# Side-chain swaps in a minibinder for a MaoC-like protein

The target, a MaoC-like domain-containing protein from Dietzia: MSSTQCSEFAERTIELSRQDLLDYARAAGDHNPIHLDDEAARALGLDGVIAHGMLTWARVLAEVADWAGGSHKIVRSEVRFANPVPVPMDGVATIVLSARVKDPDPETGYTTVMLTAKNDGAKIYGKAAVTVKP

The starting 64-residue binder: MIDLYFPDRGERFVYDAEDNTITIEFDDDADEEDILKVRPDNGEYRLTRERKKNRLILIFTILQ

Predicted complex (target, then binder):
Amino acid sequence: MSSTQCSEFAERTIELSRQDLLDYARAAGDHNPIHLDDEAARALGLDGVIAHGMLTWARVLAEVADWAGGSHKIVRSEVRFANPVPVPMDGVATIVLSARVKDPDPETGYTTVMLTAKNDGAKIYGKAAVTVKP
Amino acid sequence: MIDLYFPDRGERFVYDAEDNTITIEFDDDADEEDILKVRPDNGEYRLTRERKKNRLILIFTILQ
Repeated sequence: MSSTQCSEFAERTIELSRQDLLDYARAAGDHNPIHLDDEAARALGLDGVIAHGMLTWARVLAEVADWAGGSHKIVRSEVRFANPVPVPMDGVATIVLSARVKDPDPETGYTTVMLTAKNDGAKIYGKAAVTVKP
Repeated sequence: MIDLYFPDRGERFVYDAEDNTITIEFDDDADEEDILKVRPDNGEYRLTRERKKNRLILIFTILQ
């Protein structure tokens, strides 16, 4: 039981490009045009293409898994999607991920991390939490 | 991990390995047609539908 792992989650940066969205659409079968076509996104009041919510969460879960020592460590995850992540045609969208690591549950040994993810200074999630086993 | 076709923003997604469940909550204005696209890709599951405080809640209990 490492107190260092349980007490700190180093801030991470996640980058998403238009190619990442295209790859995700093909792999997941989510071809909603708001993730692929700027004009479709603008028709719904967005400034342009936005990332798939589940893609952003998958990338966050990968960072938590890396911190925890493997994806098999994750016993529960929870997210509420709040704000879109616009992805520019040239370059990347950047998500800055930080966490507050709670003390382990004395009965289970499970640790819950409370996640904050920001794109351009705005939170992209409401509640976001992942629980991992020791 | 189960692949879901997931409508954008506002939705809450919960995975629980101990209960072997995926829970998805929608605002009360969620289009039922879009809800049908938000389910496990394969495998057997039991679906429980709840409506609580004007939110639609779908609970997928994964069988096997």

The binder's first strand pairs with the target strand V75–F81, meeting the charged target residues R76, E78 and R80. Target M54, on a helix, and D30 and Y110, in loops, complete the site. All structures and effects here come from prediction, and real binding may differ.

Each round changes the binder's best design so far, called the reference.

## Round 1

R12L/V14A changes two strand residues touching target E78. R12 forms a salt bridge there but also lies near target R76 and R80. Which binds more tightly, variant or reference?

Prediction: Neither; they look equivalent. Both new residues still touch E78. Losing the salt bridge may be offset by relieving repulsion between arginines.

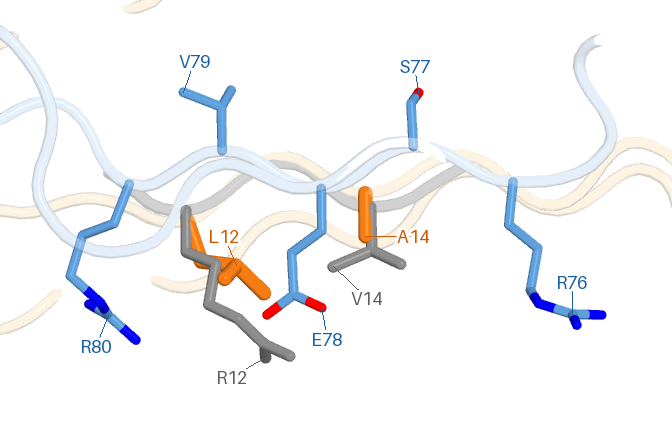
R12L/V14A beside target R76–R80, with old side chains gray, new ones orange and the target blue. In every panel, a dashed line is a polar contact in that particular model; the description keeps to bonds found in a majority of the models.

## Round 2

Y5K/V14N replaces a loop tyrosine against target D30 and the valine against target E78. Is this a stronger or weaker candidate?

Prediction: Weaker, it seems. No reliable pose emerges, so lost nonpolar packing is only a possible cause.

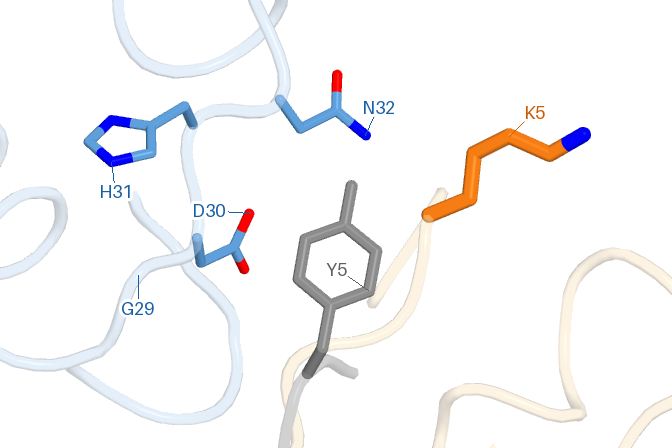
Y5K near target G29–N32, overlaid on the reference pose.

## Round 3

F13S/Y15H removes two large rings from the strand. F13 rests on target M54, and the two backbones hydrogen-bond to target V79 and S77. Tighter or looser binding?

Prediction: Much looser. The binder has no dependable placement, perhaps because serine cannot cover M54.

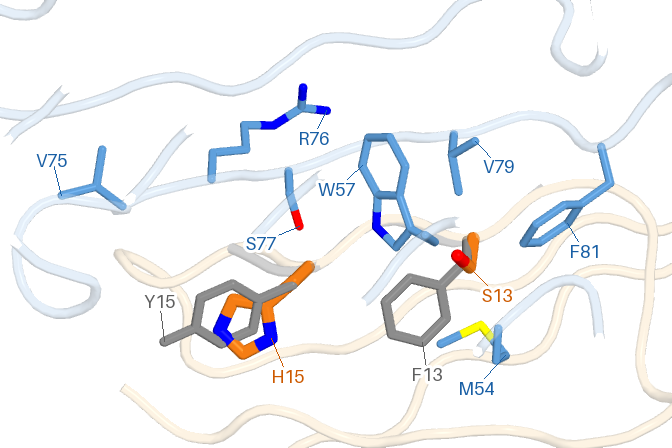
F13S/Y15H near target M54, S77 and V79, overlaid on the reference pose.

## Round 4

L4G/Y15E/D41N changes Y15, backbone-paired with target S77, and two loop residues without steady target contacts. Is binding tightened or loosened?

Prediction: Greatly tightened, and this becomes the reference. E15 keeps the pairing, G4 bonds to the backbone of target A28, and binder M1 and I2 reach target M54. N41 stays off the interface. Glycine's flexibility may let the N-terminus settle, though no swap is tested alone.

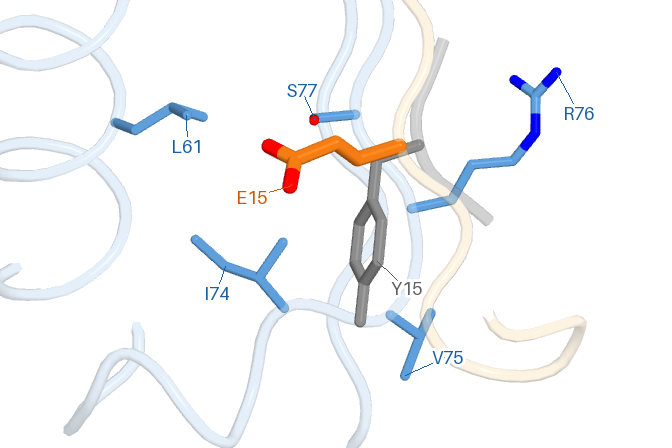
Y15E beside target L61 and I74–S77.

## Round 5

R9P/E11D alters a loop arginine with no steady contact and a glutamate backbone-paired with target F81. Does variant or reference bind more tightly?

Prediction: The variant, which is carried forward. D11 keeps the pairing, and P9 grazes target F81 and A82. Binder Y5, F6 and P7 gain contacts with target M54, D30 and G53 respectively, while the new G4 and I2 contacts disappear. Proline may stiffen the loop in a useful shape.

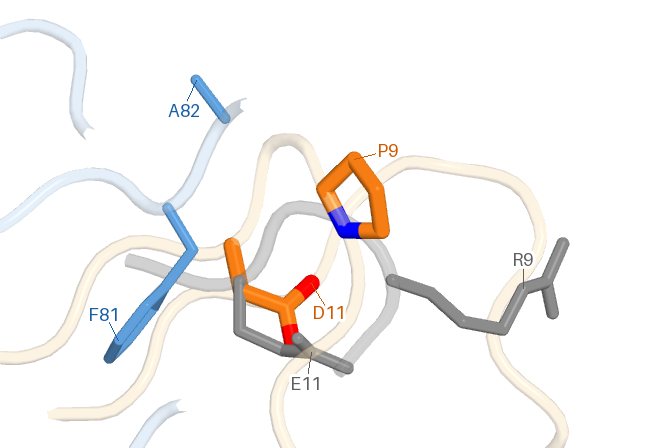
R9P/E11D beside target F81 and A82.

## Round 6

F26I/L36K changes residues in the binder's second strand and its helix, neither in steady contact with the target. A stronger or weaker candidate?

Prediction: Stronger, making it the new reference. Both positions remain off the interface, but binder E25 gains a salt bridge to target R80, and binder R12 packs against target E78. The effect is presumably indirect.

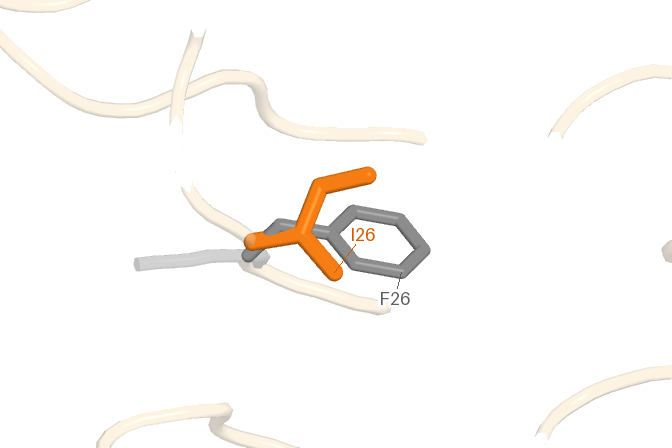
F26I, with no target residue close enough to show.

## Round 7

F6K/D16E/A17V changes the ring against target D30, the salt bridge to target R76 and the alanine against target V75. Tighter or looser?

Prediction: Far looser. E16 keeps the bridge, but K6 loses contact and V17 retains only its backbone bond. Binder E25's bridge also goes. Poorer packing at both ends of the strand may be responsible.

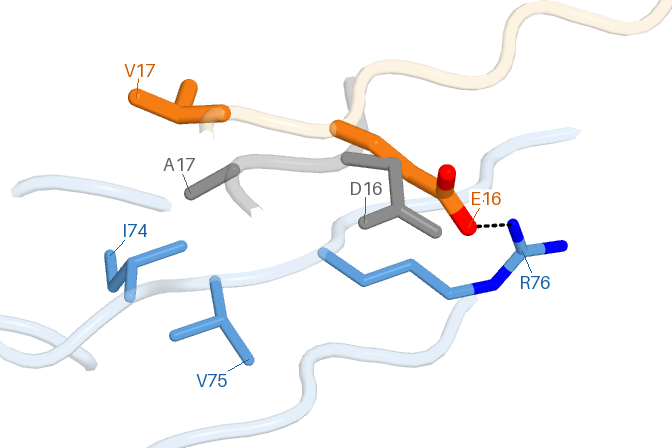
D16E/A17V beside target I74–R76.

## Round 8

D11S/E18H removes two acids: D11 pairs with target F81, and E18 packs against and hydrogen-bonds to target Y110. Does binding tighten or loosen?

Prediction: It loosens. Both positions keep their contacts, though binder P7 leaves target G53. The contacts offer little explanation.

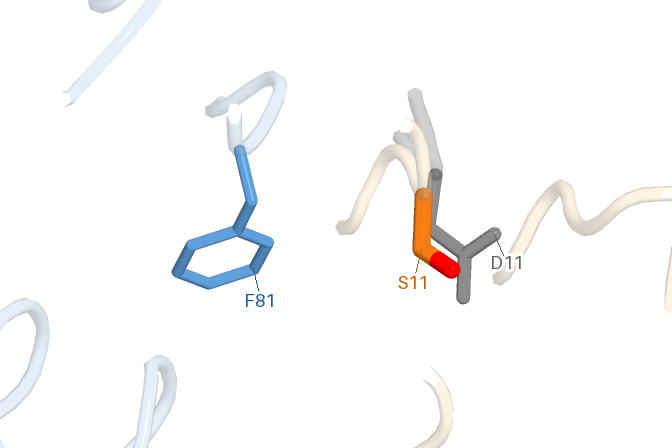
D11S beside target F81.

## Round 9

M1R/E25M replaces the methionine on target M54 and the glutamate bridging to target R80. Which binds more tightly, variant or reference?

Prediction: The reference does. Neither new residue holds a contact. Arginine probably suits the nonpolar patch poorly, and methionine cannot form a salt bridge.

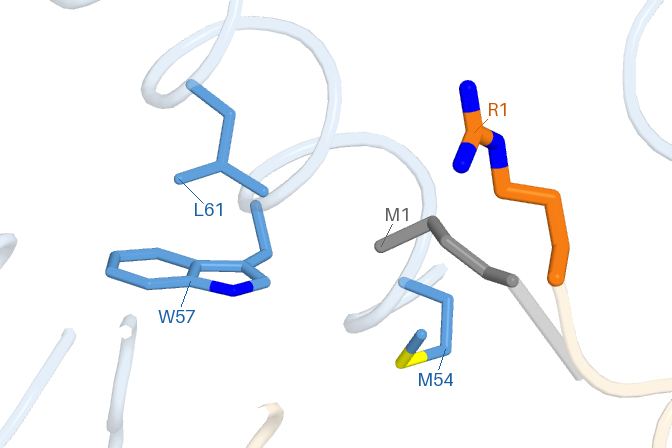
M1R near target M54, W57 and L61.

## Round 10

M1I/R12N/F13N changes M1 on target M54, R12 on target E78 and R80, and F13, now against target M54, W57 and V79. Stronger or weaker?

Prediction: Much weaker, with no trustworthy pose. Putting a small polar residue on F13's hydrophobic patch is a plausible cause.

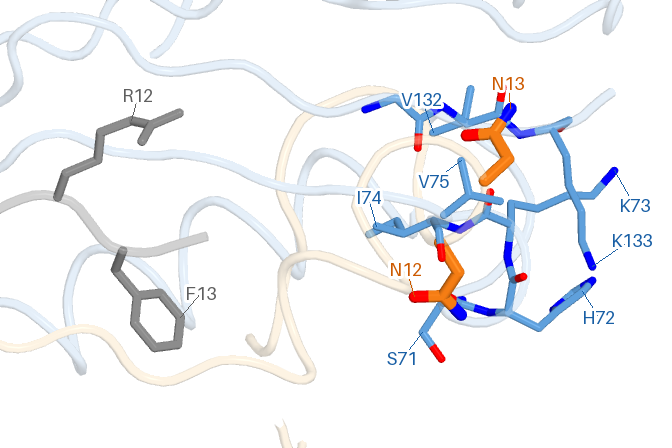
R12N/F13N overlaid on the reference pose, with target S71–V75 and T131–K133.

## Round 11

P7Y/D16E replaces the proline nestled against target G53, M54 and F81, and lengthens the acid bridging to target R76. Tighter or looser?

Prediction: Much looser, and the placement is uncertain. Tyrosine may not fit proline's niche, although D16E also appeared in round 7's decline.

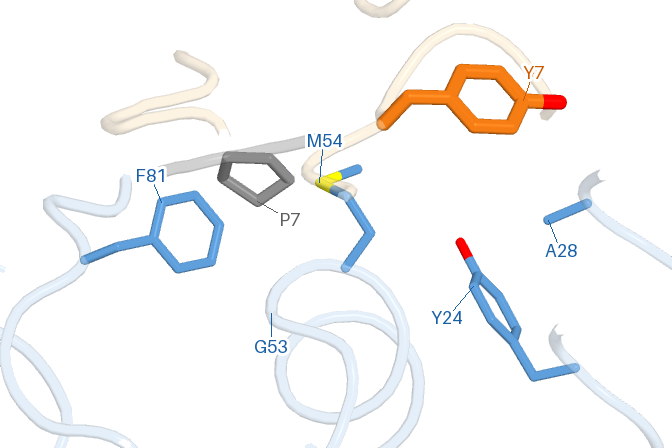
P7Y near target G53, M54 and F81, overlaid on the reference pose.

## Round 12

Y5V/D11L/F13L changes two rings touching target M54 and the aspartate paired with target F81. Is binding tightened or loosened?

Prediction: Greatly loosened. The pose shifts and V5 loses contact. L11 adds packing on F81, while L13 touches target M54 and V79 but misses W57. Hydrophobicity alone seems insufficient.

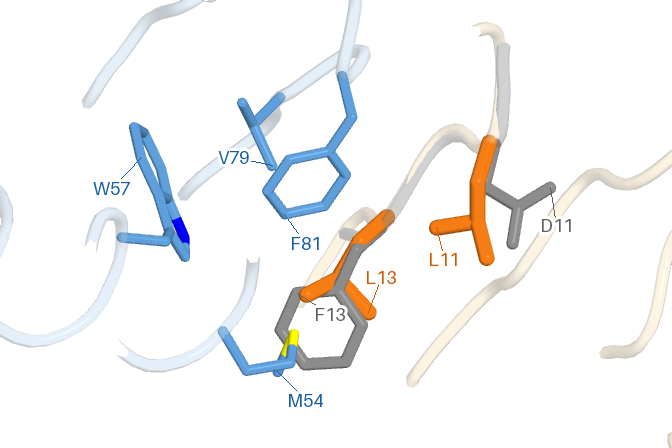
D11L/F13L beside target M54, W57, V79 and F81.

## Round 13

F6R/P7K/R12I changes the loop residues on target D30 and G53, plus the arginine bridging to target E78. Which binds more tightly, variant or reference?

Prediction: The reference, by far. In a shifted pose, R6 only brushes target A82, K7 makes no steady contact and I12 touches only target R80. Since round 1 tolerated losing R12, the loop swaps are likelier causes.

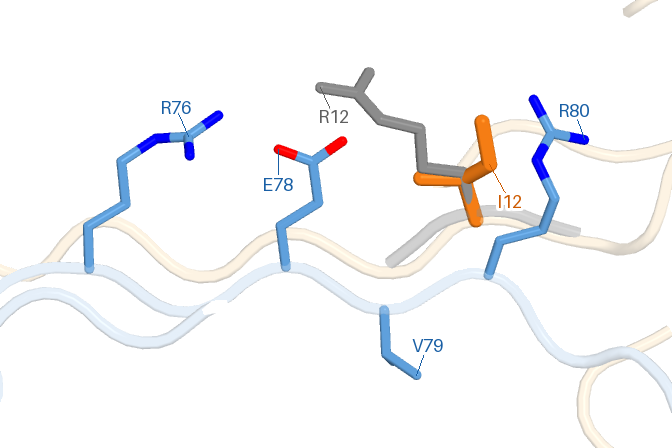
R12I beside target R76 and E78–R80.

## Round 14

V14I/E18K enlarges the residue against target E78 and reverses the charge beside target Y110. Stronger or weaker?

Prediction: Neither; it seems equivalent. I14 still touches E78, while K18 gives up Y110 and grazes target V75. The Y110 contact appears dispensable.

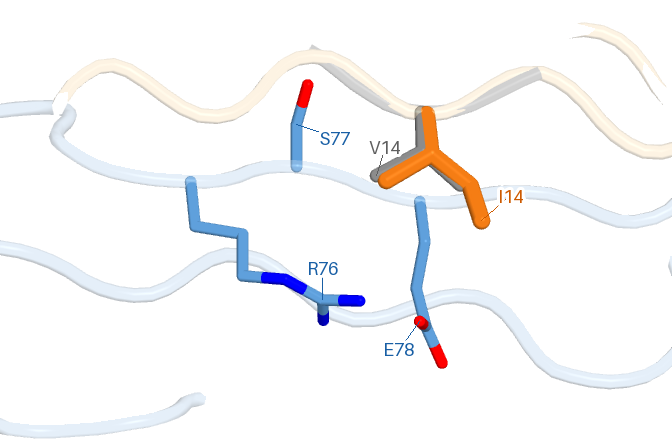
V14I beside target R76–E78.

## Round 15

D11E/E18N restores the original glutamate opposite target F81 and changes the acid on target Y110. Tighter or looser?

Prediction: Looser. Both hydrogen bonds survive, but N18 no longer packs on Y110. As round 14 tolerated that loss, the shorter acid may matter at position 11.

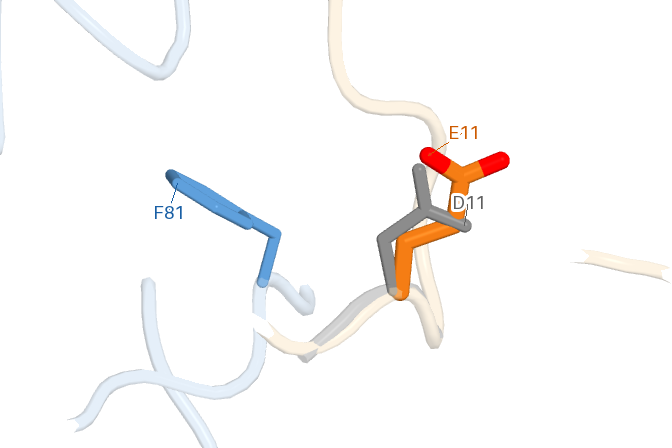
D11E beside target F81.

## Round 16

D11S/A17S/R55L changes residues backbone-paired with target F81 and V75, and removes a positive charge near target R80. Does binding tighten or loosen?

Prediction: It loosens sharply. Both pairings hold, S17 adds a hydrogen bond to V75, and L55 makes no steady contact. As in round 8, binder P7 leaves target G53, hinting that D11 supports the loop; the size of the drop is unexplained.

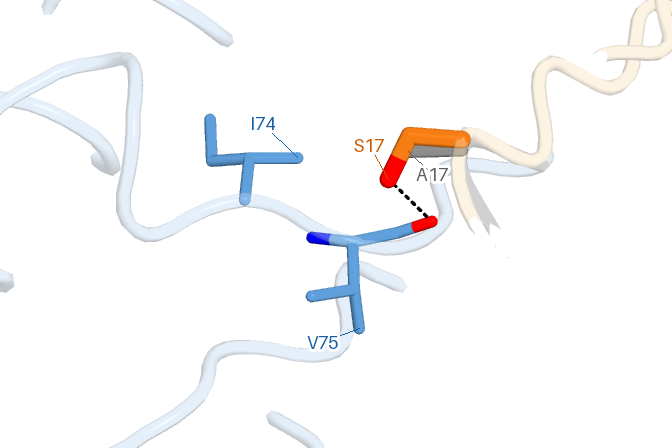
A17S beside target I74 and V75.

## Round 17

F13R/E18L replaces the ring on target M54, W57 and V79 and the acid on target Y110. Does variant or reference bind more tightly?

Prediction: The reference, by a wide margin. The binder adopts a different pose, with neither new residue in steady contact. The hydrophobic patch probably cannot accommodate a charge.

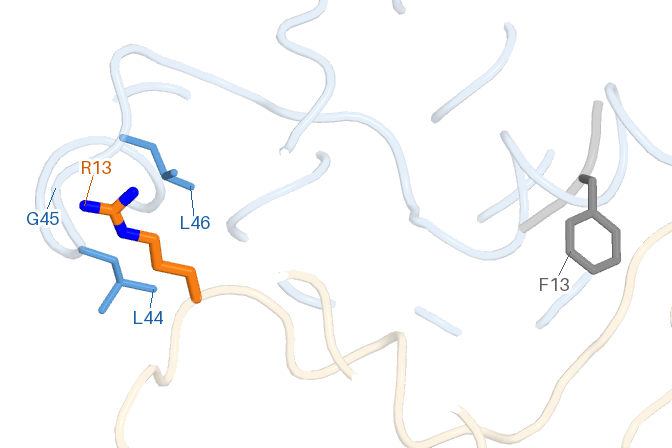
F13R near target L44–L46, with the reference binder overlaid on the variant's pose.

## Round 18

F13W/E15D enlarges that same ring and shortens the acid backbone-paired with target S77. Stronger or weaker?

Prediction: Weaker, it seems. Both backbone bonds remain, but W13 packs only on target M54, and binder Y5 and P7 each lose a contact. Tryptophan may be too bulky.

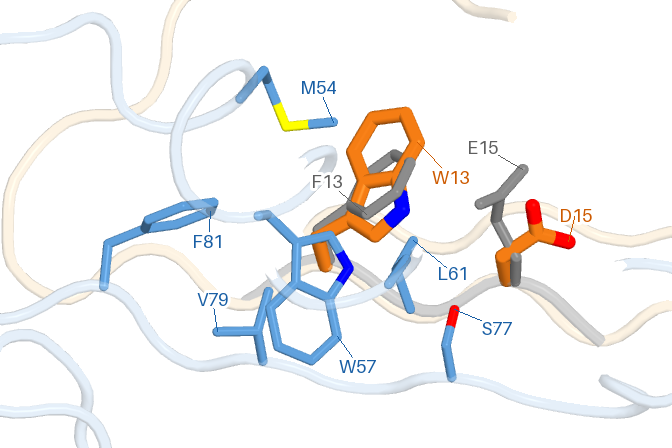
F13W/E15D beside target M54, W57, S77 and V79.

## What this target wants

The best design comes from round 6. It carries L4G/R9P/E11D/Y15E/F26I/L36K/D41N and is predicted to bind far better than the start.

Its sequence: MIDGYFPDPGDRFVEDAEDNTITIEIDDDADEEDIKKVRPNNGEYRLTRERKKNRLILIFTILQ

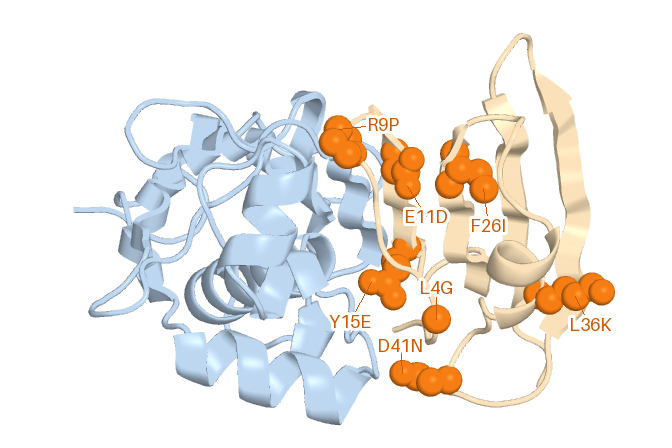
The final complex, with the target pale blue, the binder pale orange and changed side chains as orange spheres.

The predictions favor a binder strand whose residues 11, 13, 15 and 17 pair with the backbone of target F81, V79, S77 and V75. They favor phenylalanine at binder position 13, covering target M54, W57 and V79: every variant with a smaller, larger or charged replacement fares worse. Binder M1, Y5 and P7 add nonpolar packing around target M54, and binder F6 rests on target D30.

The favored binder also has D16 and E25 facing target R76 and R80, aspartate at 11, glutamate at 15 and alanine at 17. Its positions 12, 14 and 18 tolerate some substitutions. The models suggest avoiding positive charges at binder positions 1, 5, 6, 7 and 13, and a bulky ring at 7. Because swaps always come in groups, each single-position preference remains an inference.